The nanobody covered a mostly β-strand surface, with some adjoining loops, on a DUF6504 domain-containing protein from Chloroflexota. The patch mixed exposed hydrophobic side chains, acidic groups and accessible backbone.

Target, possibly one domain of the full protein: MSRFYAAGEKIAVETDEAQHPMSYIWQLQHYDVENIADHWRIDEDWWQQRLWRDYFKLTTTSGYLVLIYHDLVADNWYLQRVYD

Starting nanobody: QVQLQESGGGLVQAGGSLRLSCAASGNSFSNYFFGWYRQAPGKERELVASITTRGLPNYADSVKGRFTISRDNAKNTVYLQMNSLKPEDTAVYYCAAILRRKGVPLNLLPESLDYWGQGTQVTVSS

Predicted structure:
Amino acid sequence: MSRFYAAGEKIAVETDEAQHPMSYIWQLQHYDVENIADHWRIDEDWWQQRLWRDYFKLTTTSGYLVLIYHDLVADNWYLQRVYD
Amino acid sequence: QVQLQESGGGLVQAGGSLRLSCAASGNSFSNYFFGWYRQAPGKERELVASITTRGLPNYADSVKGRFTISRDNAKNTVYLQMNSLKPEDTAVYYCAAILRRKGVPLNLLPESLDYWGQGTQVTVSS
């Protein structure tokens, strides 16, 4: 069973020089990124309410698979899904 | 092992500013996450702000935009800059630390921190 957060839960993320996530803090816990399994960017509706996000599906060293994204408009990071 | 000592607390008018300092003694300052926690009378100790070994801050929603955590590895000191203070910010403020072990998740709940300072009182009058 996966946990999906439609609005996303705000997280703090450390990135490397390429702006890829290295670790994050969620619900007062700090997690290290093991691998980035998938990475894609969306850039839609620039003429209205721009949707500009950088998505990362990644594994943690503690064994989680999660989907996080960087909201490039607001410069905030969100955790959207935890896969079981 | 690290020992922590807070300073900079005091009485201030609402809307004012204070800067708390946490002096850390011992080795390996750069290997610790640090946090500022507070406890108001009748309330549980809560995280105010934390900072990772690499300097990433994290803030409680109640202080975001008003407080800034920072660390100075050369001086072995962690700071909390508190601006636009409100009466509800009145509390004892504690500096706390936990050793960062690469690859091991860290819990930032108060009961999970390894080292604590003795606290400094911050009182915000209306």
């Amino acid at each position: 069973m996966s946990r999906f957060y439609a609005a996303g839960e705000k997280i703090a993320v450390e990135t490397d020089e390429a702006q890829h996530p290295m670790s994050y803090i969620w619900q007062l816990q700090h997690y290290d990124v093991e691998n980035i399994a998938d990475h894609w960017r969306i850039d839609e509706d620039w003429w209205q309410q721009r949707l500009w996000r950088d998505y990362f599906k990644l594994t943690t060293t503690s064994g989680y698979l999660v989907l996080i994204y960087h909201d490039l408009v607001a410069d905030n990071w969100y955790l959207q899904r935890v896969y079981d | 092992q690290v020992q922590l000592q807070e300073s900079g607390g005091g009485l201030v008018q609402a809307g004012g500013s204070l800067r708390l300092s946490c002096a850390a003694s011992g080795n390996s300052f750069s290997n610790y996450f640090f946090g500022w926690y507070r406890q108001a009378p009748g309330k549980e100790r809560e995280l105010v702000a934390s900072i990772t070994t690499r300097g990433l801050p994290n803030y409680a929603d109640s202080v975001k935009g008003r407080f800034t955590i920072s660390r100075d590895n050369a001086k072995n000191t962690v700071y909390l800059q508190m601006n636009s203070l409100k009466p509800e910010d009145t509390a004892v403020y504690y500096c706390a630390a936990i050793l960062r072990r690469k690859g091991v998740p860290l819990n930032l709940l108060p009961e999970s921190l390894d080292y604590w300072g003795q606290g400094t009182q911050v009182t915000v009058s209306s």

Numbering runs sequentially along each chain rather than following an antibody scheme. Every structure and outcome here was predicted, and no binding measurements were involved.

Initially, the binder's CDR2 lay over target Ala12 to Glu14, Met22 and Ile25, while CDR3 followed target Leu28 to Asp32 and reached Thr61 and Ser62. Each mutant was built on, and compared with, the best design so far.

## Mutant 1: positions 56 and 105

The changes were p.Leu56Arg and p.Pro105Ala. Binder Leu56 had rested on target Ala12, Val13 and Glu14, and Pro105 against target Ser62. Computed binding went down sharply, and no reliable pose emerged. Arginine may have suited that partly nonpolar strand poorly, while alanine may have loosened CDR3.

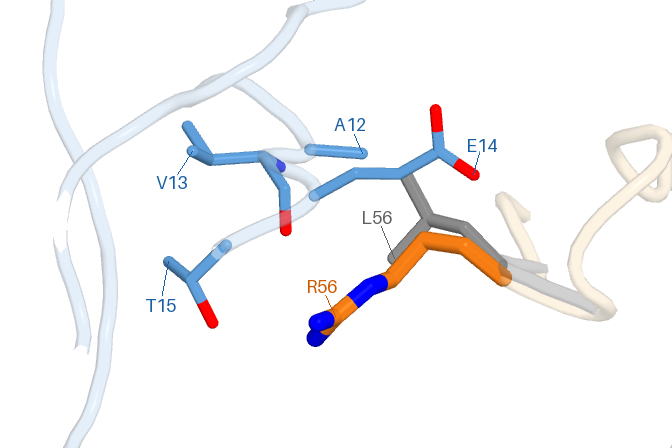
Overlaid on the earlier pose, p.Leu56Arg (old side chain gray, new orange) appears beside target Ala12 to Thr15 (blue). Here and below, any dashes link polar atoms that lie close in one sampled model; some don't hold up in repeat predictions, and the text doesn't count them.

## Mutant 2: positions 56 and 109

Here p.Leu56Glu accompanied p.Leu109Val, which shortened a side chain touching target Leu28. The predicted effect was strongly negative, with the binder's placement uncertain. Glutamate could have been repelled by target Glu14, and valine might have fallen short of Leu28.

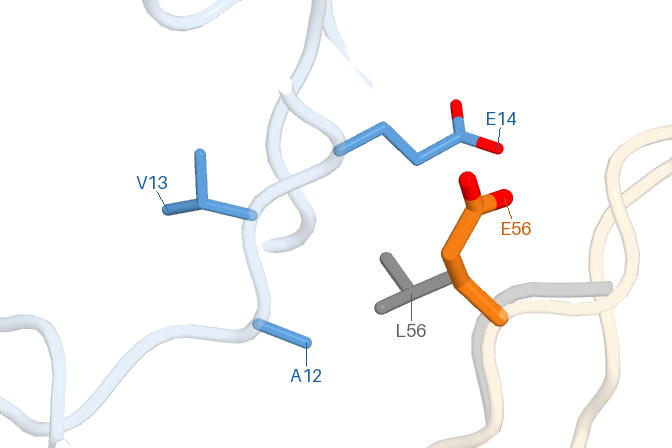
The p.Leu56Glu change, overlaid on the earlier pose, with target Ala12 to Glu14.

## Mutant 3: positions 54 and 58

This mutant combined p.Arg54Phe and p.Asn58Asp. Binder Arg54 had leaned on target Glu14 and Met22, and Asn58 on target Ile25. The modelled interface deteriorated badly, leaving no trustworthy arrangement. Losing a positive charge beside Glu14 was one plausible cause.

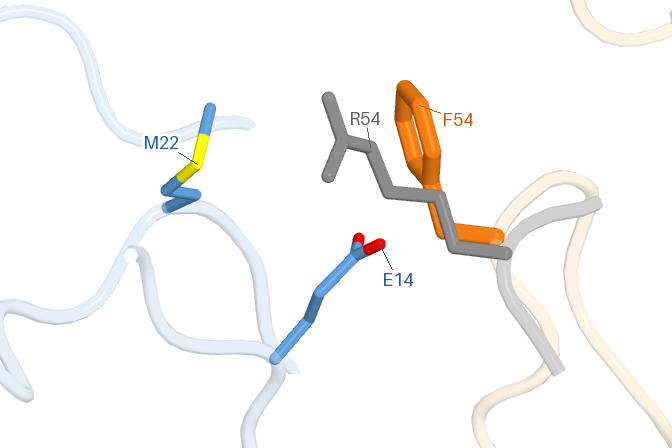
The p.Arg54Phe change with target Glu14 and Met22.

## Mutant 4: positions 33 and 113

In CDR1, p.Phe33His replaced the ring lying against target His30, while p.Leu113Met altered a CDR3 residue with no lasting target contact. The pair was predicted to impair binding severely, and the complex was poorly defined. The smaller, more polar histidine may have covered His30 less well.

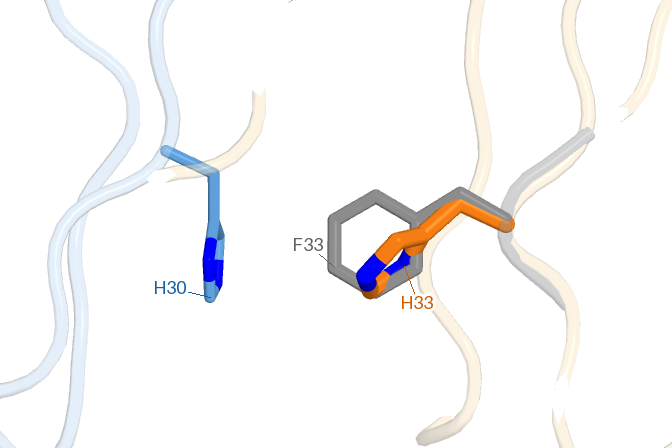
The p.Phe33His change, overlaid on the earlier pose, with target His30.

## Mutant 5: positions 33 and 58

Next, p.Phe33His was paired with p.Asn58Asp, altering the residues against target His30 and Ile25 respectively. Computed binding went far down, without a dependable pose. Both changes had already appeared in weaker mutants, so their contributions could not be separated.

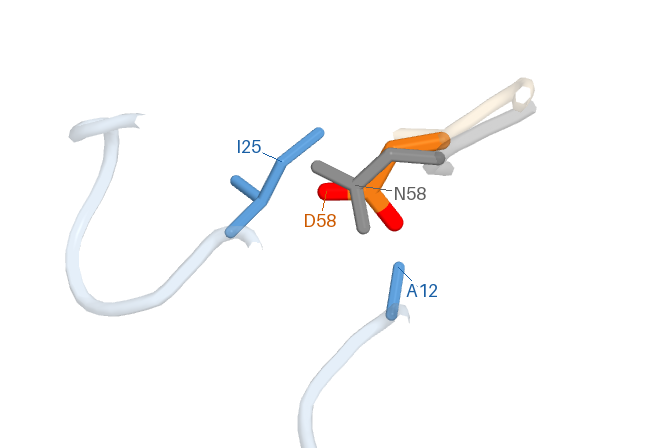
The p.Asn58Asp change with target Ala12 and Ile25.

## Mutant 6: positions 108 and 109

The changes p.Leu108Ile and p.Leu109Val replaced neighbors that both touched target Leu28. Binder Leu108 had also contacted target Ile25 and formed a main-chain hydrogen bond with Leu28. A large negative effect was predicted, and the binder found no clear position. Both replacements branch at the β-carbon, which may have disturbed the loop's fit despite preserving hydrophobicity.

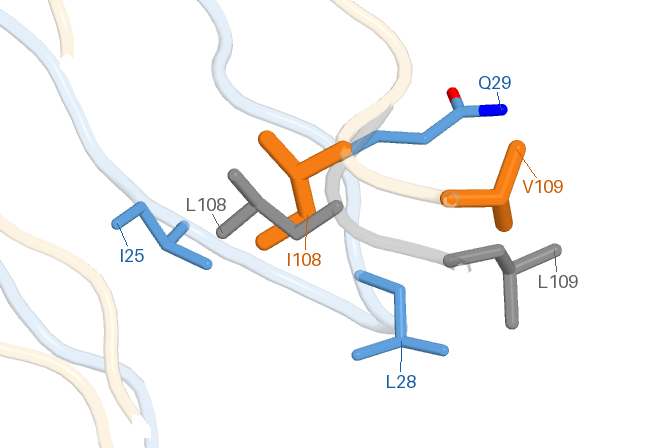
The p.Leu108Ile and p.Leu109Val changes with target Ile25, Leu28 and Gln29.

## Mutant 7: positions 50, 56 and 107

This one carried p.Ser50Trp, p.Leu56Asn and p.Asn107Met. Binder Ser50 had grazed target Ile25, Leu56 had covered Ala12 to Glu14, and Asn107 had brushed Leu28 and Gln29. The modelled interface deteriorated greatly, with no credible docking. Tryptophan may have crowded Ile25, while asparagine gave up nonpolar coverage of the strand.

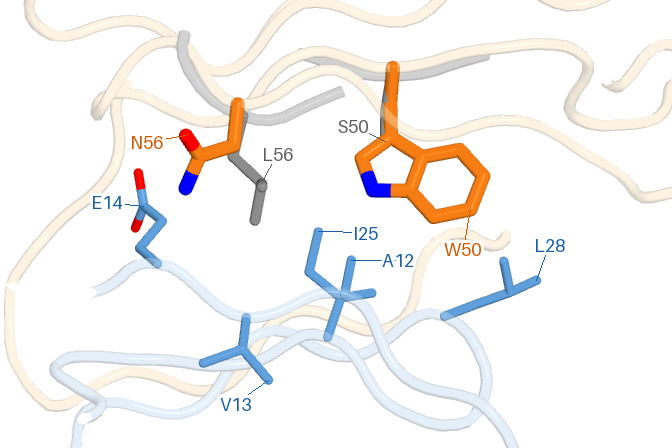
The p.Leu56Asn and p.Ser50Trp changes, overlaid on the earlier pose, with target Ala12 to Glu14, Ile25 and Leu28.

## Mutant 8: positions 33, 58 and 105

The changes p.Phe33Trp, p.Asn58Arg and p.Pro105Ser replaced the binder's contacts with target His30, Ile25 and Ser62 respectively. They were predicted to impair binding heavily, and the pose was unresolved. Extra bulk at 33 or 58, or a more flexible CDR3, could each have contributed.

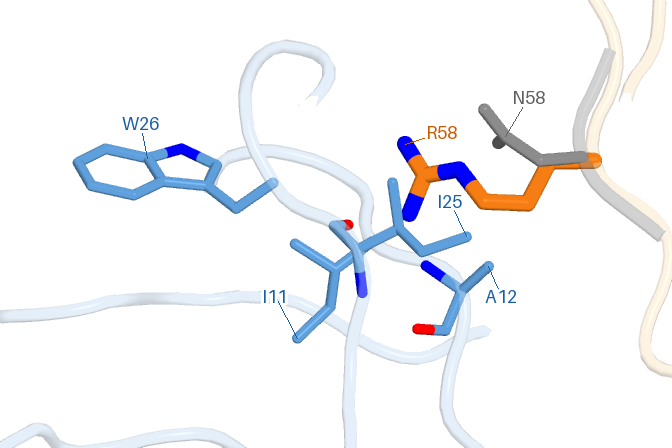
The p.Asn58Arg change, overlaid on the earlier pose, with target Ile11, Ala12, Ile25 and Trp26.

## Mutant 9: positions 103 and 106

Both p.Gly103Lys and p.Leu106Gln affected residues that hydrogen-bonded through their backbones: Gly103 to target Asp32 and Thr61, and Leu106 to the main chain of target His30. Computed binding went down steeply, and no convincing complex formed. Glycine permits backbone angles unfavorable for lysine, so the loop may have lost its shape.

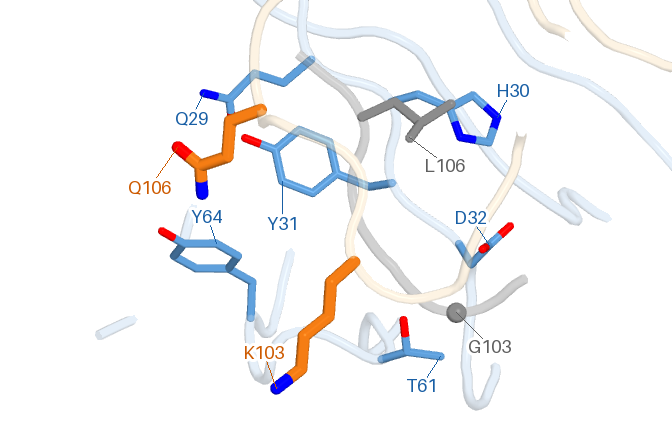
The p.Leu106Gln and p.Gly103Lys changes, overlaid on the earlier pose, with target Gln29 to Asp32, Thr61 and Tyr64.

## Mutant 10: positions 56 and 101

Here p.Leu56Tyr replaced the leucine over target Ala12 to Glu14, and p.Arg101Lys an arginine skimming target Asp32. The predicted effect was negative.

Tyr56 hydrogen-bonded to the backbone of Val13 and lay against Val13 and Glu14, but left Ala12. Lys101 held no stable contact. Binder Arg54 gained a salt bridge to Glu14, while Thr52 lost its hydrogen bond and packing there, and Gly103 its bond to Asp32. The new polar contacts apparently did not repay those losses.

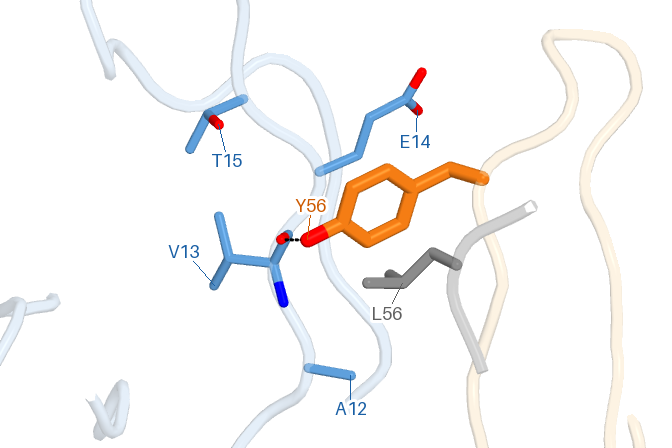
The p.Leu56Tyr change with target Ala12 to Thr15.

## Mutant 11: positions 33, 57 and 109

This mutant joined p.Phe33His, p.Pro57Thr and p.Leu109Gly. The old residues had met target His30, Ala12 (only faintly) and Leu28 respectively. The modelled interface deteriorated drastically, and its geometry was uncertain. Glycine left no side chain to cover Leu28, though the recurring histidine was equally suspect.

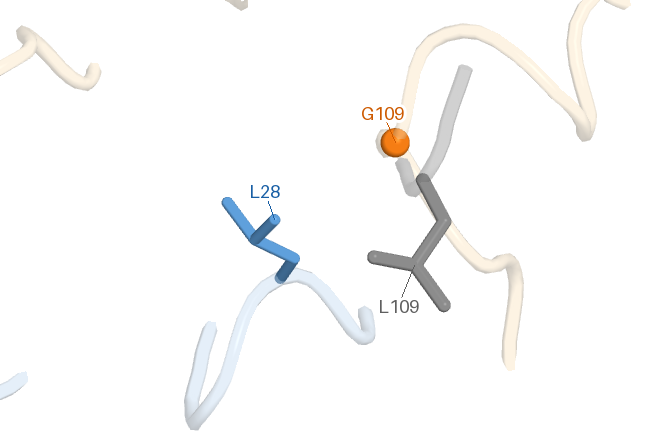
The p.Leu109Gly change with target Leu28.

## Mutant 12: positions 101 and 105

The changes were p.Arg101Lys, at the light touch on target Asp32, and p.Pro105Phe, beside target Ser62. Computed binding went down. Phe105 settled on target Gln29 and Tyr31 instead, Lys101 again lacked a steady partner, and binder Gly103 lost its hydrogen bond to Thr61. The large ring may have displaced the loop, although the lysine could also have mattered.

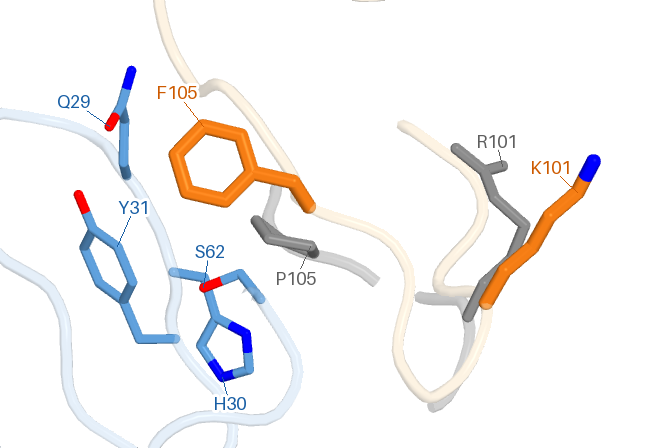
The p.Pro105Phe and p.Arg101Lys changes with target Gln29 to Tyr31 and Ser62.

## Mutant 13: positions 56 and 109

Here p.Leu56Phe and p.Leu109Arg replaced the leucines on target Ala12 to Glu14 and on target Leu28. The pair was predicted to improve binding, and this became the best design so far.

Phe56 kept the strand covered, including Ala12, which tyrosine had left. Arg109 still lay against Leu28 and added a hydrogen bond to the backbone of target Gln27. Binder Arg54 traded packing on Glu14 for a salt bridge, while Thr52 lost its contacts there. Arginine's long stem probably did leucine's job while its tip found a polar partner, but neither change was tested alone.

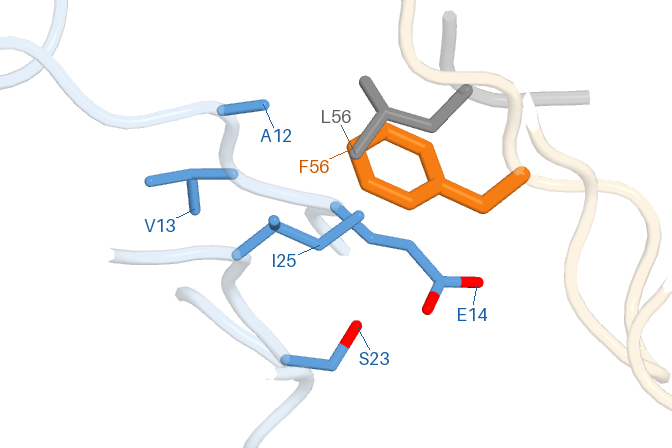
The p.Leu56Phe change with target Ala12 to Glu14, Ser23 and Ile25.

## Mutant 14: positions 100 and 105

On that background came p.Arg100His and p.Pro105Val. Binder Arg100 had formed a salt bridge with target Asp32, and Pro105 by then touched target Tyr31 and Ser62. The modelled interface improved, and both changes were carried forward.

His100 hydrogen-bonded to Asp32, Val105 nestled against target Gln29, Tyr31 and Tyr64, and binder Gly103 regained its bond to Thr61. A compact hydrophobic residue may have fitted among the tyrosines without displacing the loop, and a salt bridge from position 100 seemed dispensable.

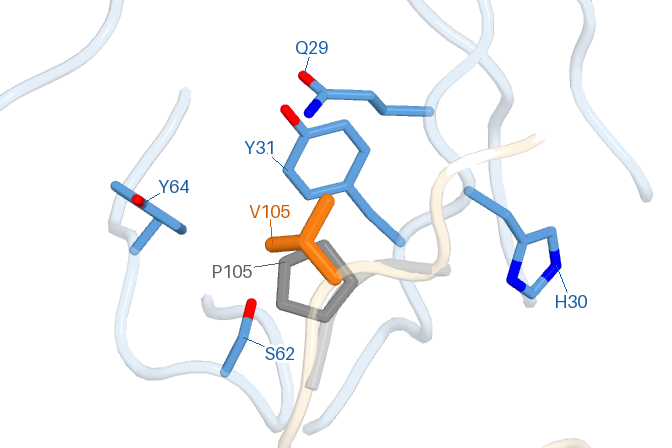
The p.Pro105Val change with target Gln29 to Tyr31, Ser62 and Tyr64.

## Mutant 15: positions 33, 107 and 108

This mutant carried p.Phe33Trp, p.Asn107Gly and p.Leu108Tyr. Binder Phe33 had sat on target His30, Asn107 lightly against Leu28 and Gln29, and Leu108 on Ile25 and Leu28, bonding to the latter's backbone. The predicted effect was heavily negative, with no secure pose. The larger rings may have overfilled the interface while glycine slackened the loop.

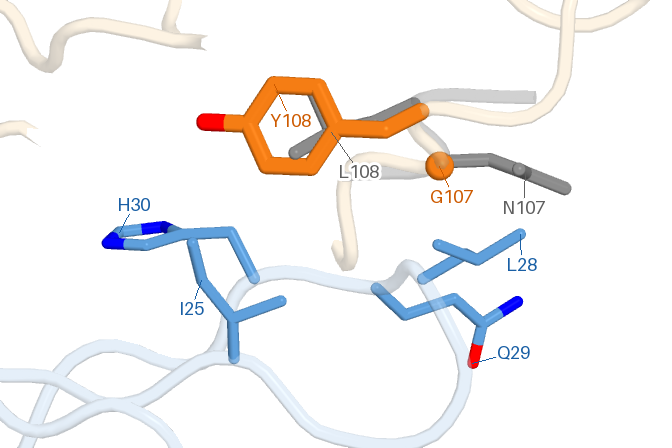
The p.Leu108Tyr and p.Asn107Gly changes with target Ile25 and Leu28 to His30.

## Mutant 16: positions 56 and 100

The changes p.Phe56Thr and p.His100Phe replaced the ring over target Ala12 to Glu14 and the hydrogen-bond partner of target Asp32. Computed binding went down a long way. Thr56 touched and hydrogen-bonded to Glu14 but abandoned Ala12 and Val13, while Phe100 merely pressed against Asp32. Uncovering nonpolar surface and putting a greasy ring against a carboxylate were probably both costly.

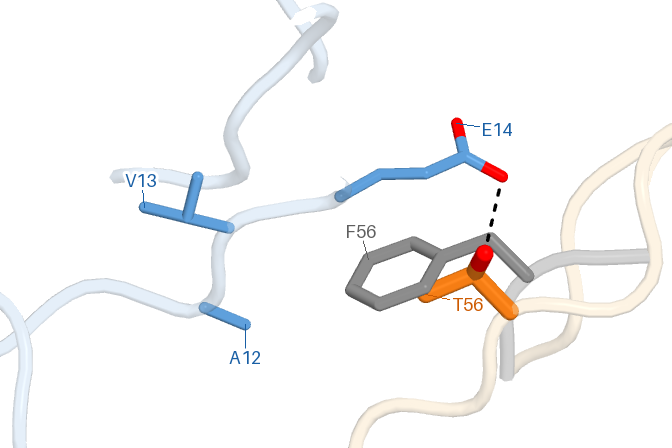
The p.Phe56Thr change with target Ala12 to Glu14.

## Mutant 17: positions 50, 57 and 58

Here p.Ser50Val, p.Pro57Thr and p.Asn58Asp all fell in CDR2. Binder Ser50 had grazed target Ile25, Pro57 had no regular contact at this stage, and Asn58 had rested on Ile25. The predicted effect was positive, and all three were kept.

Val50 still only brushed Ile25, Thr57 stayed clear of the target, and Asp58 shifted onto target Ala12. These contacts did not explain the gain. Aspartate at 58 and threonine at 57 had both appeared in much weaker mutants, so their companions or the background probably mattered.

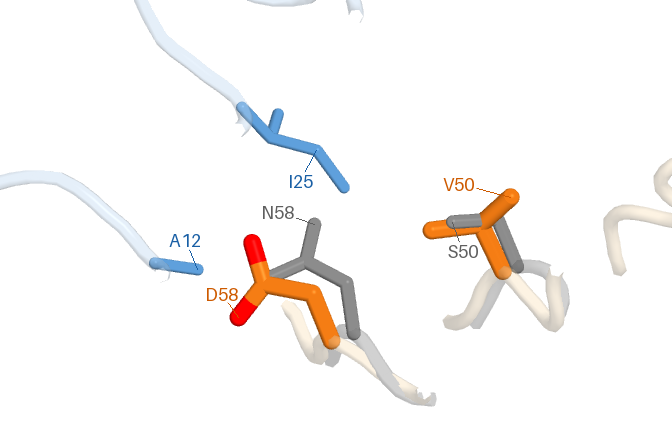
The p.Asn58Asp and p.Ser50Val changes with target Ala12 and Ile25.

## What the predictions favored

Mutant 17 was the best overall, with a confidently modelled interface and far better predicted binding than the start. It carried p.Ser50Val, p.Leu56Phe, p.Pro57Thr, p.Asn58Asp, p.Arg100His, p.Pro105Val and p.Leu109Arg.

Final nanobody: QVQLQESGGGLVQAGGSLRLSCAASGNSFSNYFFGWYRQAPGKERELVAVITTRGFTDYADSVKGRFTISRDNAKNTVYLQMNSLKPEDTAVYYCAAILHRKGVVLNLRPESLDYWGQGTQVTVSS

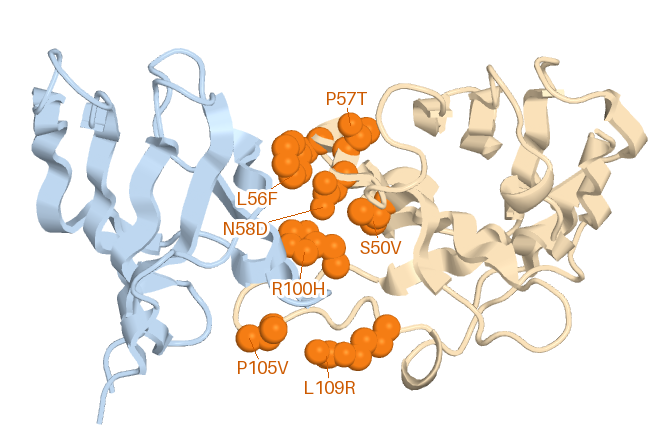
The whole final complex, with the target pale blue, the binder pale orange and side chains differing from the start as orange spheres.

Because changes always came in groups, the preferences at individual positions remained inferences. In CDR1 and CDR2, the predictions favored binder Phe33 against target His30, a nonpolar side chain such as Phe56 over target Ala12 to Glu14, and Arg54, which finally touched target Met22 and formed salt bridges with Glu14 and Asp32.

In CDR3, they favored a hydrogen-bond donor at 100 for target Asp32, a compact hydrophobic residue at 105 for Tyr31 and Tyr64, leucine at 108 for Ile25 and Leu28, and a long side chain at 109 that covered Leu28 and reached the Gln27 backbone. They also favored preserving the backbone hydrogen bonds from binder Gly103, Leu106 and Leu108 to target Thr61, His30 and Leu28.

On this evidence, the things to avoid were polar or charged residues at 56, short ones at 109, very small or bulky ones at 105, a nonpolar ring against target Asp32, and the tested replacements of binder Phe33, Arg54, Gly103, Leu106 and Leu108.